Student: The target is large ribosomal subunit protein uL23 from Candidatus Uhrbacteria: MAPRAREDKTFLKGALLHPVITEKSSILQAQNQYVFAVDHKANKLVIARAVENVYGIKPVAVRVSWVQGKIRVRGRRHGKTPNWKKAIVTLPQGKTITVAEGV

The starting design is a 90-residue minibinder: SDEYFESLYAGDPLARRFLRLQRVMLGKIRELRRKYRAMLARAGDDEEARRRIIRAYQREVTRAHQAFIRFARENPSLTAELYLRYMAAQ

Folding the sequences together gives this model.
């Protein structure tokens, strides 16, 4: 790991791109788990620190996975949606956050 | 996907309430986002108005989550069952 001299809070804010709000993720919220799209270079440690920086709560677990973009062809209108990195963040029991897309 | 689970659980009043609350929450959040994006567009560069609008949006989203999350947490076995069904659905 590079020296910590470059752990910039701007980079930490950039690690969380946006929350993911779907039927599946809403059920995870009831289990104190929150789904985010994250920067492709972010690892579990960076994501955990970014969550703590943004929401003030240290996660107990972070799981990451790569999500394949959907190839959507309806006639000739669209190509492929981008691949993206998903993080599922588990918060301590009794700690919650509200996730909402930015306006 | 709502229609699939509503059909699957048509004879289970508790599961139907869970799914209804989920649908209402997700619909309200979409409505709130559209409403508050329009309000921000009208506010332009008025920084105080923008901050007020964003704070109101966050409060409304928090309120919109409360009923579903409370119900789901009060019914953990049902919540776990529905999660597994969502994971199995393609």
């Amino acid at each position: 790991m590079a020296p910590r001299a470059r752990e910039d809070k701007t980079f930490l804010k950039g690690a969380l791109l946006h929350p993911v709000i779907t039927e599946k993720s809403s059920i995870l919220q009831a289990q104190n788990q929150y789904v985010f799209a994250v920067d492709h270079k972010a690892n579990k440690l960076v994501i955990a620190r970014a969550v703590e920086n943004v929401y003030g709560i240290k996660p107990v677990a972070v799981r990451v996975s790569w999500v394949q973009g959907k190839i959507r062809v309806r006639g000739r209108r669209h190509g492929k949606t981008p691949n993206w990195k998903k993080a599922i963040v588990t918060l301590p029991q009794g700690k919650t956050i509200t996730v909402a897309e930015g306006v | 996907s709502d229609e699939y689970f509503e059909s699957l659980y048509a004879g289970d009043p508790l599961a139907r309430r869970f799914l209804r609350l989920q649908r209402v929450m997700l619909g309200k959040i979409r409505e709130l986002r559209r409403k508050y994006r329009a309000m921000l567009a009208r506010a332009g560069d008025d920084e105080e108005a923008r901050r007020r609008i964003i704070r109101a949006y966050q409060r409304e989203v928090t309120r919109a989550h409360q009923a579903f999350i409370r119900f789901a947490r009060e019914n953990p076995s049902l919540t776990a069952e529905l999660y597994l069904r969502y994971m199995a659905a393609q």

Where do they meet?

Tutor: Binder helices 2, 3 and 4 gather around the target helix spanning E23 to Q31, while helices 2 and 3 also hold the target's tail, T98 to V103. The structures and outcomes here are all predictions, with no affinity measurements behind them.

Student: What does the binder mutant F68L/A80K/Y83V/Y86A do?

Tutor: It ranks far lower than the start, which we keep. Binder F68, Y83 and Y86 originally cover target E23, K24, S26, I27 and L28, and the mutant cannot be placed reliably. Shrinking those aromatics together probably removes too much packing.

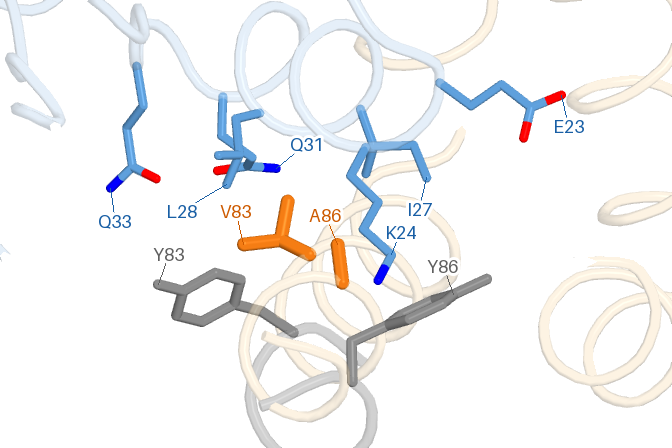
Y83V/Y86A near target E23, K24, I27 and L28, with old side chains gray, new ones orange and target residues blue. Only one of the repeated predictions is pictured each time, with dashes for its possible hydrogen bonds; the discussion ignores those that don't recur across predictions.

Student: What about I69L/T79S/A80K/Y86L?

Tutor: This ranks higher and becomes the best design so far. On binder helix 4, L86 keeps target K24 and I27 and trades E23 for L28, a natural partner for leucine. Binder S79 gains a backbone hydrogen bond to target Q31, which K80 only grazes, and binder R23 forms a salt bridge with target E23. Position 69 loses its packing. No substitution can be credited alone.

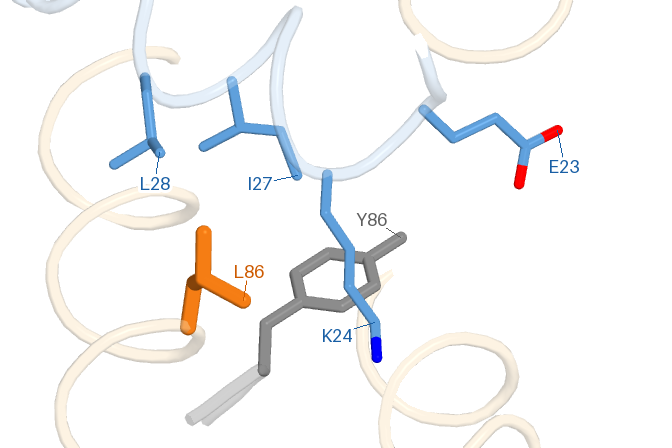
Y86L beside target E23, K24, I27 and L28.

Student: And adding E31A/F68A/S79A/Y83V?

Tutor: That is predicted to be deleterious, so it is dropped. Binder position 68 leaves target S26, while 79 and 83 lose hydrogen bonds to target Q31 and Q33. Their new nonpolar contacts with target A30 and I27 apparently fail to compensate.

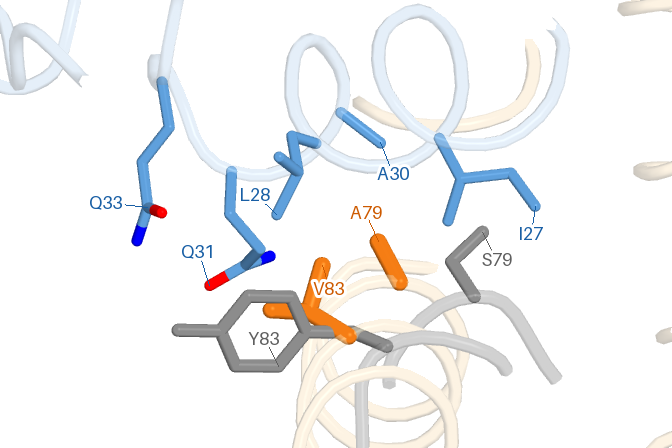
Y83V/S79A with target I27, L28, A30, Q31 and Q33.

Student: How does L82A/L86Y fare?

Tutor: It comes out far behind in the prediction. The restored tyrosine meets target K24 but misses I27 and L28, while binder position 82 skims target I27 either way. Lost hydrophobic cover may matter, though A82 could also weaken the binder's own packing.

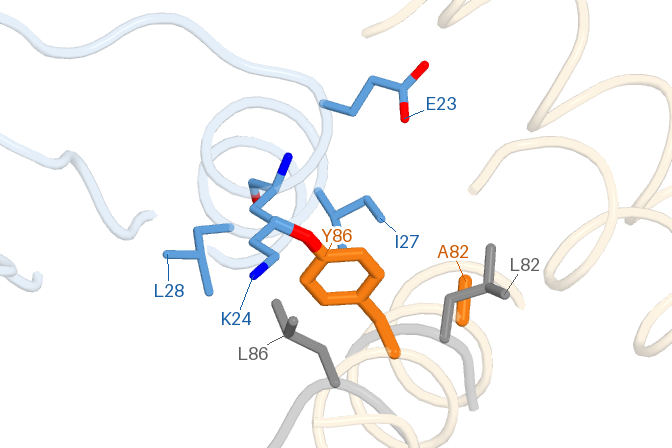
L86Y/L82A facing target E23, K24, I27 and L28.

Student: What happens with F18V/H65Q/L86Y?

Tutor: It is predicted to be neutral and is not kept. The binder shifts: its Y86 reaches target E23 and I27, its V18 makes no lasting contact, and its Q65 hydrogen-bonds to the backbone of target V99. Tyrosine's effect at 86 thus seems to depend on context.

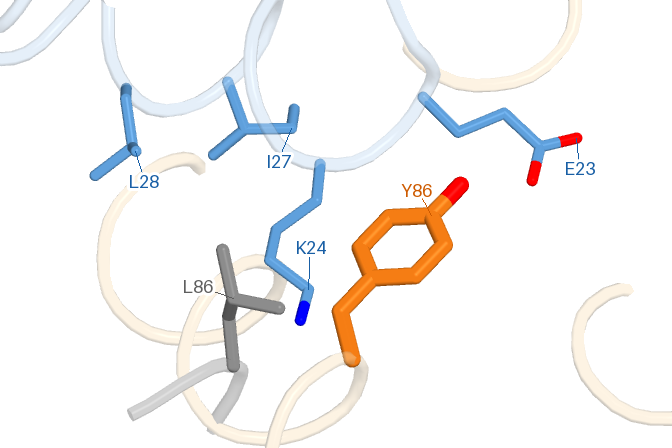
L86Y alongside target E23, K24, I27 and L28.

Student: And L26F/R33Y, on helix 2?

Tutor: The pair is computed to be strongly unfavorable, leaving the binding mode uncertain. Binder L26 normally nestles against target I21, T22 and E23, while R33 pairs with target E101 and bonds to the G102 backbone. Phenylalanine may crowd its site, and tyrosine lacks arginine's charge.

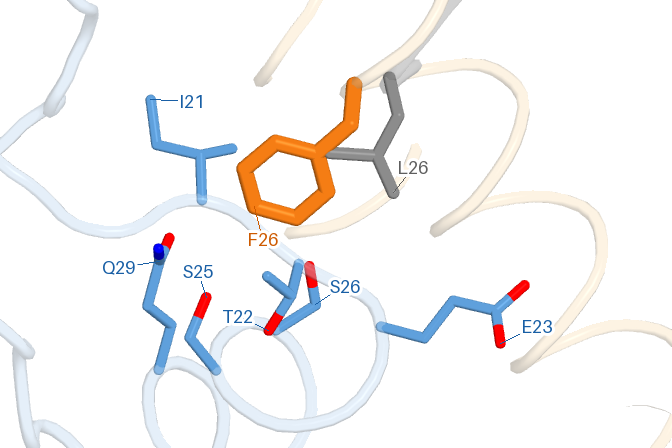
L26F laid onto the earlier design's pose, near target I21, T22, E23 and S26.

Student: What does L19I/L26P do?

Tutor: It ranks far lower, with no dependable docking. Binder L19 only brushes target E23, so suspicion falls on P26: proline replaces a well-packed leucine and lacks the backbone NH that a helix needs.

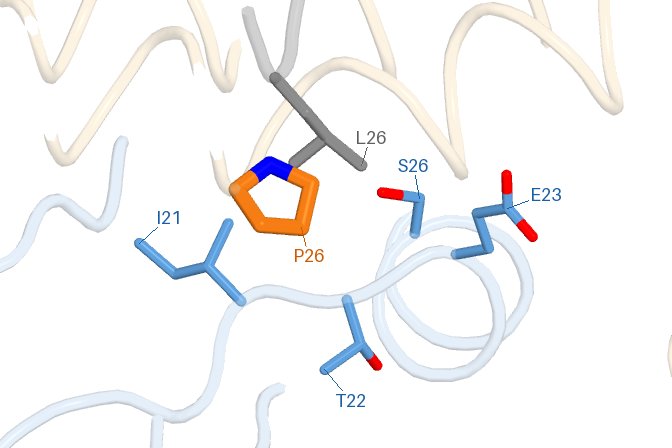
L26P overlaid on the earlier design's pose, with target I21, T22, E23 and S26.

Student: How about M25Q/R73E?

Tutor: This is predicted to be severely damaging, and no convincing complex emerges. Binder M25 and R73 make only glancing contact with target S26 and T96, respectively, so the contacts do not explain the loss.

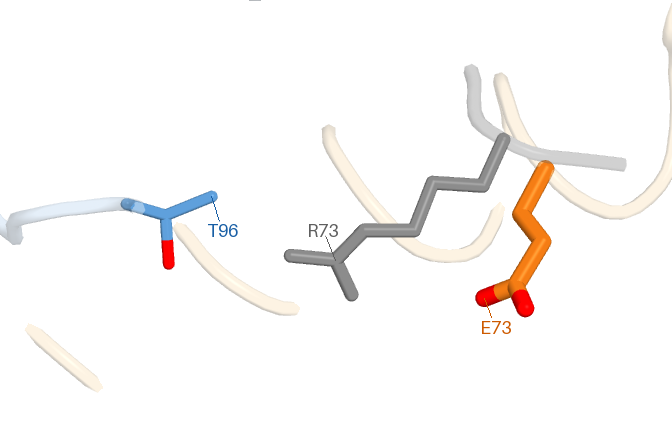
R73E placed on the earlier design's pose, near target T96.

Student: And T62Y/H65V/L86W?

Tutor: It falls far behind in the prediction, with no trustworthy placement. Beforehand, binder T62 and H65 lie by target T98, and L86 rests on the target helix. The larger rings may not fit, or valine may destabilize helix 3.

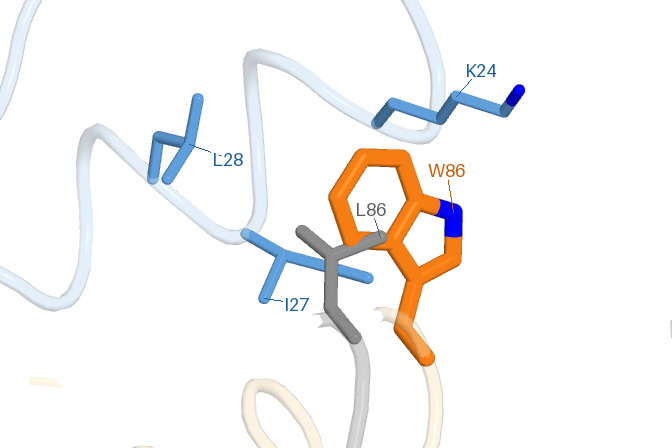
L86W with target K24, I27 and L28.

Student: Where does V61S/Y83K/M87L rank?

Tutor: Lower than the best design so far. Binder V61 sits against target T98 and A100, whereas the small, polar serine scarcely reaches A100. Binder K83 keeps the hydrogen bond to target Q33 but not the packing against it, and L87 makes no stable contact. Looser packing is a plausible cause.

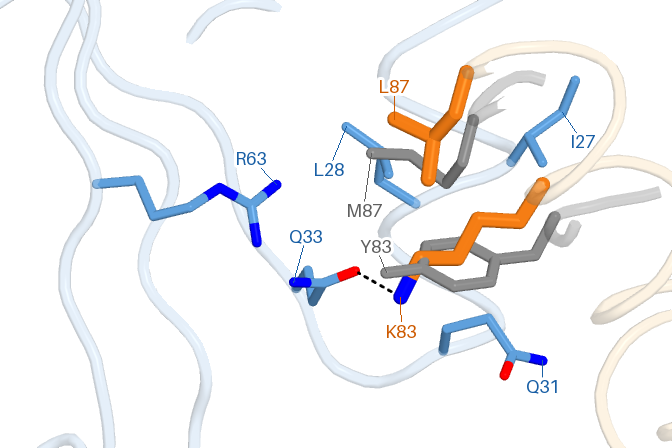
Y83K/M87L near target L28, Q31, Q33 and R63.

Student: What comes of Y9H/L82F/L86Q/M87H?

Tutor: It is predicted to be tolerated, without gain, and is left aside. Binder F82 leans on target I27, while Q86 touches target K24 and I27 and bonds to the K24 backbone. That may offset losing target L28 from position 86. Both histidines stay peripheral.

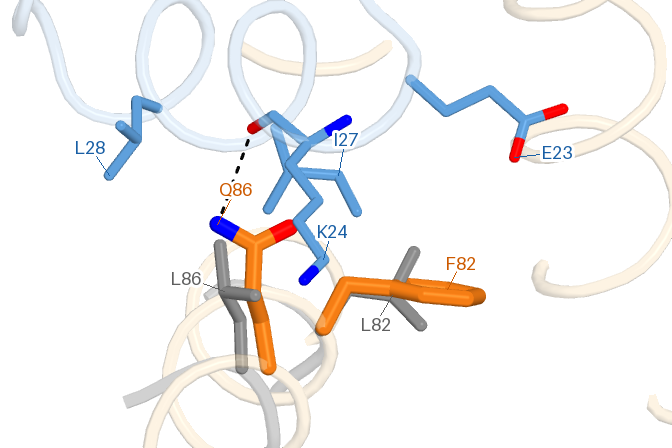
L86Q/L82F beside target E23, K24, I27 and L28.

Student: And M25K/H65Q?

Tutor: This comes out ahead in the prediction and is now the best design so far. Where methionine hardly reaches target S26, binder K25 hydrogen-bonds to target S26 and Q29. Binder Q65 exchanges histidine's contact with target T98 for hydrogen bonds to the backbone of target I97 and V99. An amide can both donate and accept, which suits exposed loop backbone, though either substitution could drive the gain.

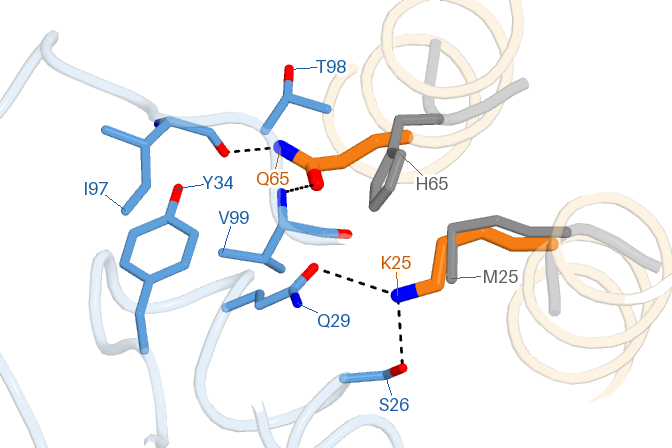
H65Q/M25K among target S26, Q29, I97, T98 and V99.

Student: What about Q22A/Q58L/M87L?

Tutor: It is predicted to be highly beneficial and takes over as the best design so far. On binder helix 3, Q58 merely skirts target T98, but leucine presses against T98 and F11, and binder I54 gains target T10. Binder A22 gives up a hydrogen bond to the target E23 backbone, while binder R23 regains its salt bridge to that residue. Binder L87 has no steady partner. The added hydrophobic packing may help, as may the room left by alanine, but neither is isolated.

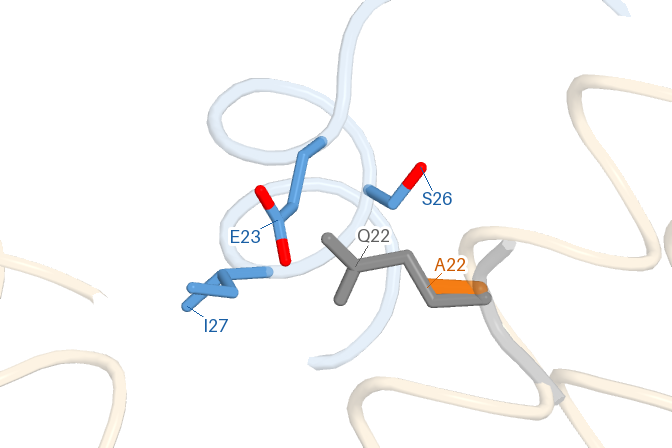
Q22A next to target E23, S26 and I27.

Student: How does E6D/R33Q/T62G/A72Q compare?

Tutor: It is computed to be very unfavorable, and its orientation is unresolved. The substitutions remove binder R33 from target E101 and G102, and delete the T62 hydroxyl that bonds to target T98. Glutamine may also be too large where binder A72 meets target A30. Binder position 6, previously near the like-charged target E23, stays acidic.

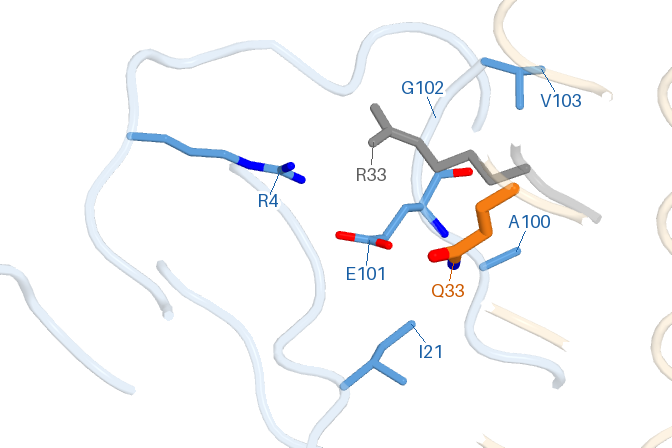
R33Q superimposed on the earlier design's pose, with target A100, E101, G102 and V103.

Student: And Y9N/L19R/R37L?

Tutor: It ranks about the same, so nothing is carried forward. Binder R19 adds a salt bridge to target E23, and L37 touches target V103 as arginine does. However, binder F18 loses target I27 and A30, and L58 loses target F11, perhaps cancelling the benefit.

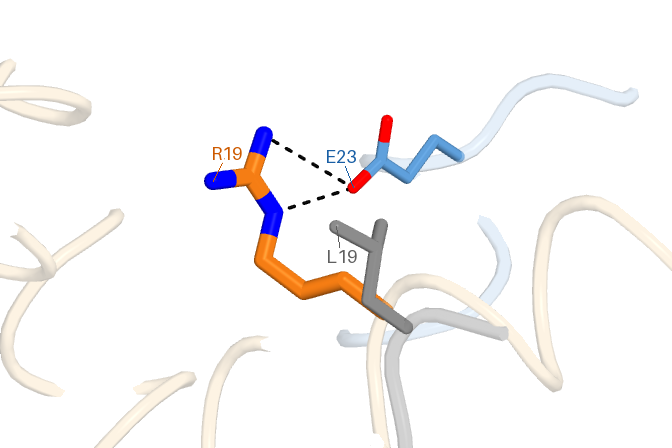
L19R near target E23.

Student: What does V61Y/Q65N do?

Tutor: It ranks much lower. Asparagine, shorter than glutamine, loses the hydrogen bonds to target Q29 and the V99 backbone. Binder Y61 bonds to that backbone instead, but binder Y57 loses target A100 and L58 loses target T98, suggesting that the ring displaces its neighbors.

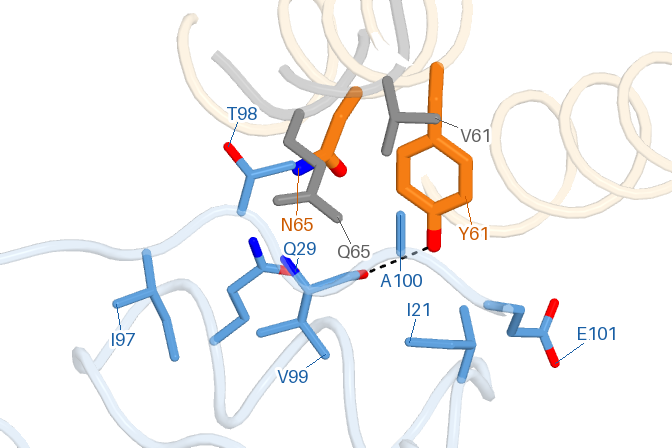
V61Y/Q65N with target Q29, T98, V99 and A100.

Student: Which design is best overall?

Tutor: The one combining I69L/T79S/A80K/Y86L, M25K/H65Q and Q22A/Q58L/M87L. It ranks far higher than the start, and its interface is confidently predicted.

Its sequence is: SDEYFESLYAGDPLARRFLRLARVKLGKIRELRRKYRAMLARAGDDEEARRRIIRAYLREVTRAQQAFLRFARENPSLSKELYLRLLAAQ

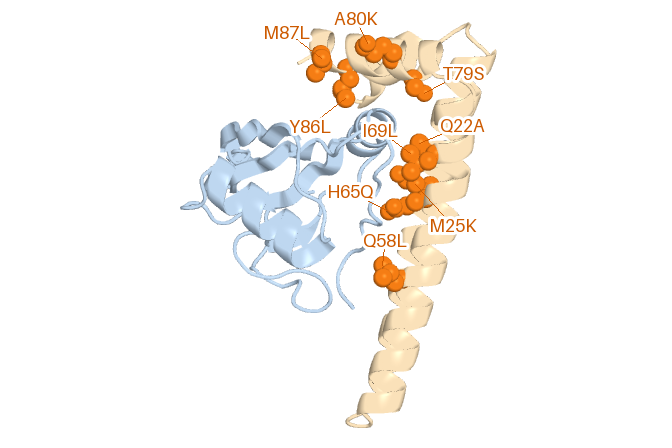
The whole final complex, with the target pale blue, the binder pale orange and side chains that differ from the start as orange spheres.

Student: So what does this target want from a binder?

Tutor: The predictions favor nonpolar packing edged with hydrogen bonds, although grouped substitutions make each position's role an inference. Along the target's tail and F11, they favor hydrophobic binder residues at I54, Y57, L58 and a compact V61. Around these, binder T62 offers a hydroxyl to target T98, and the long polar Q65 and R33 reach the tail's backbone.

At the target helix, they favor binder L26 against target I21 to E23, a donor such as K25 for target S26 and Q29, and aromatics at binder 18, 68 and 83. Binder positions 22, 72 and 79 are small in the best design. Leucine at 86 suits target I27 and L28, though glutamine and tyrosine are tolerated in some combinations.

The predictions argue against stripping several aromatics at once, putting proline in helix 2, and combinations that replace R33, shorten Q65 or put large rings at 26, 61 or 62. An extra salt bridge or hydrogen bond need not improve predicted binding when packing is lost elsewhere.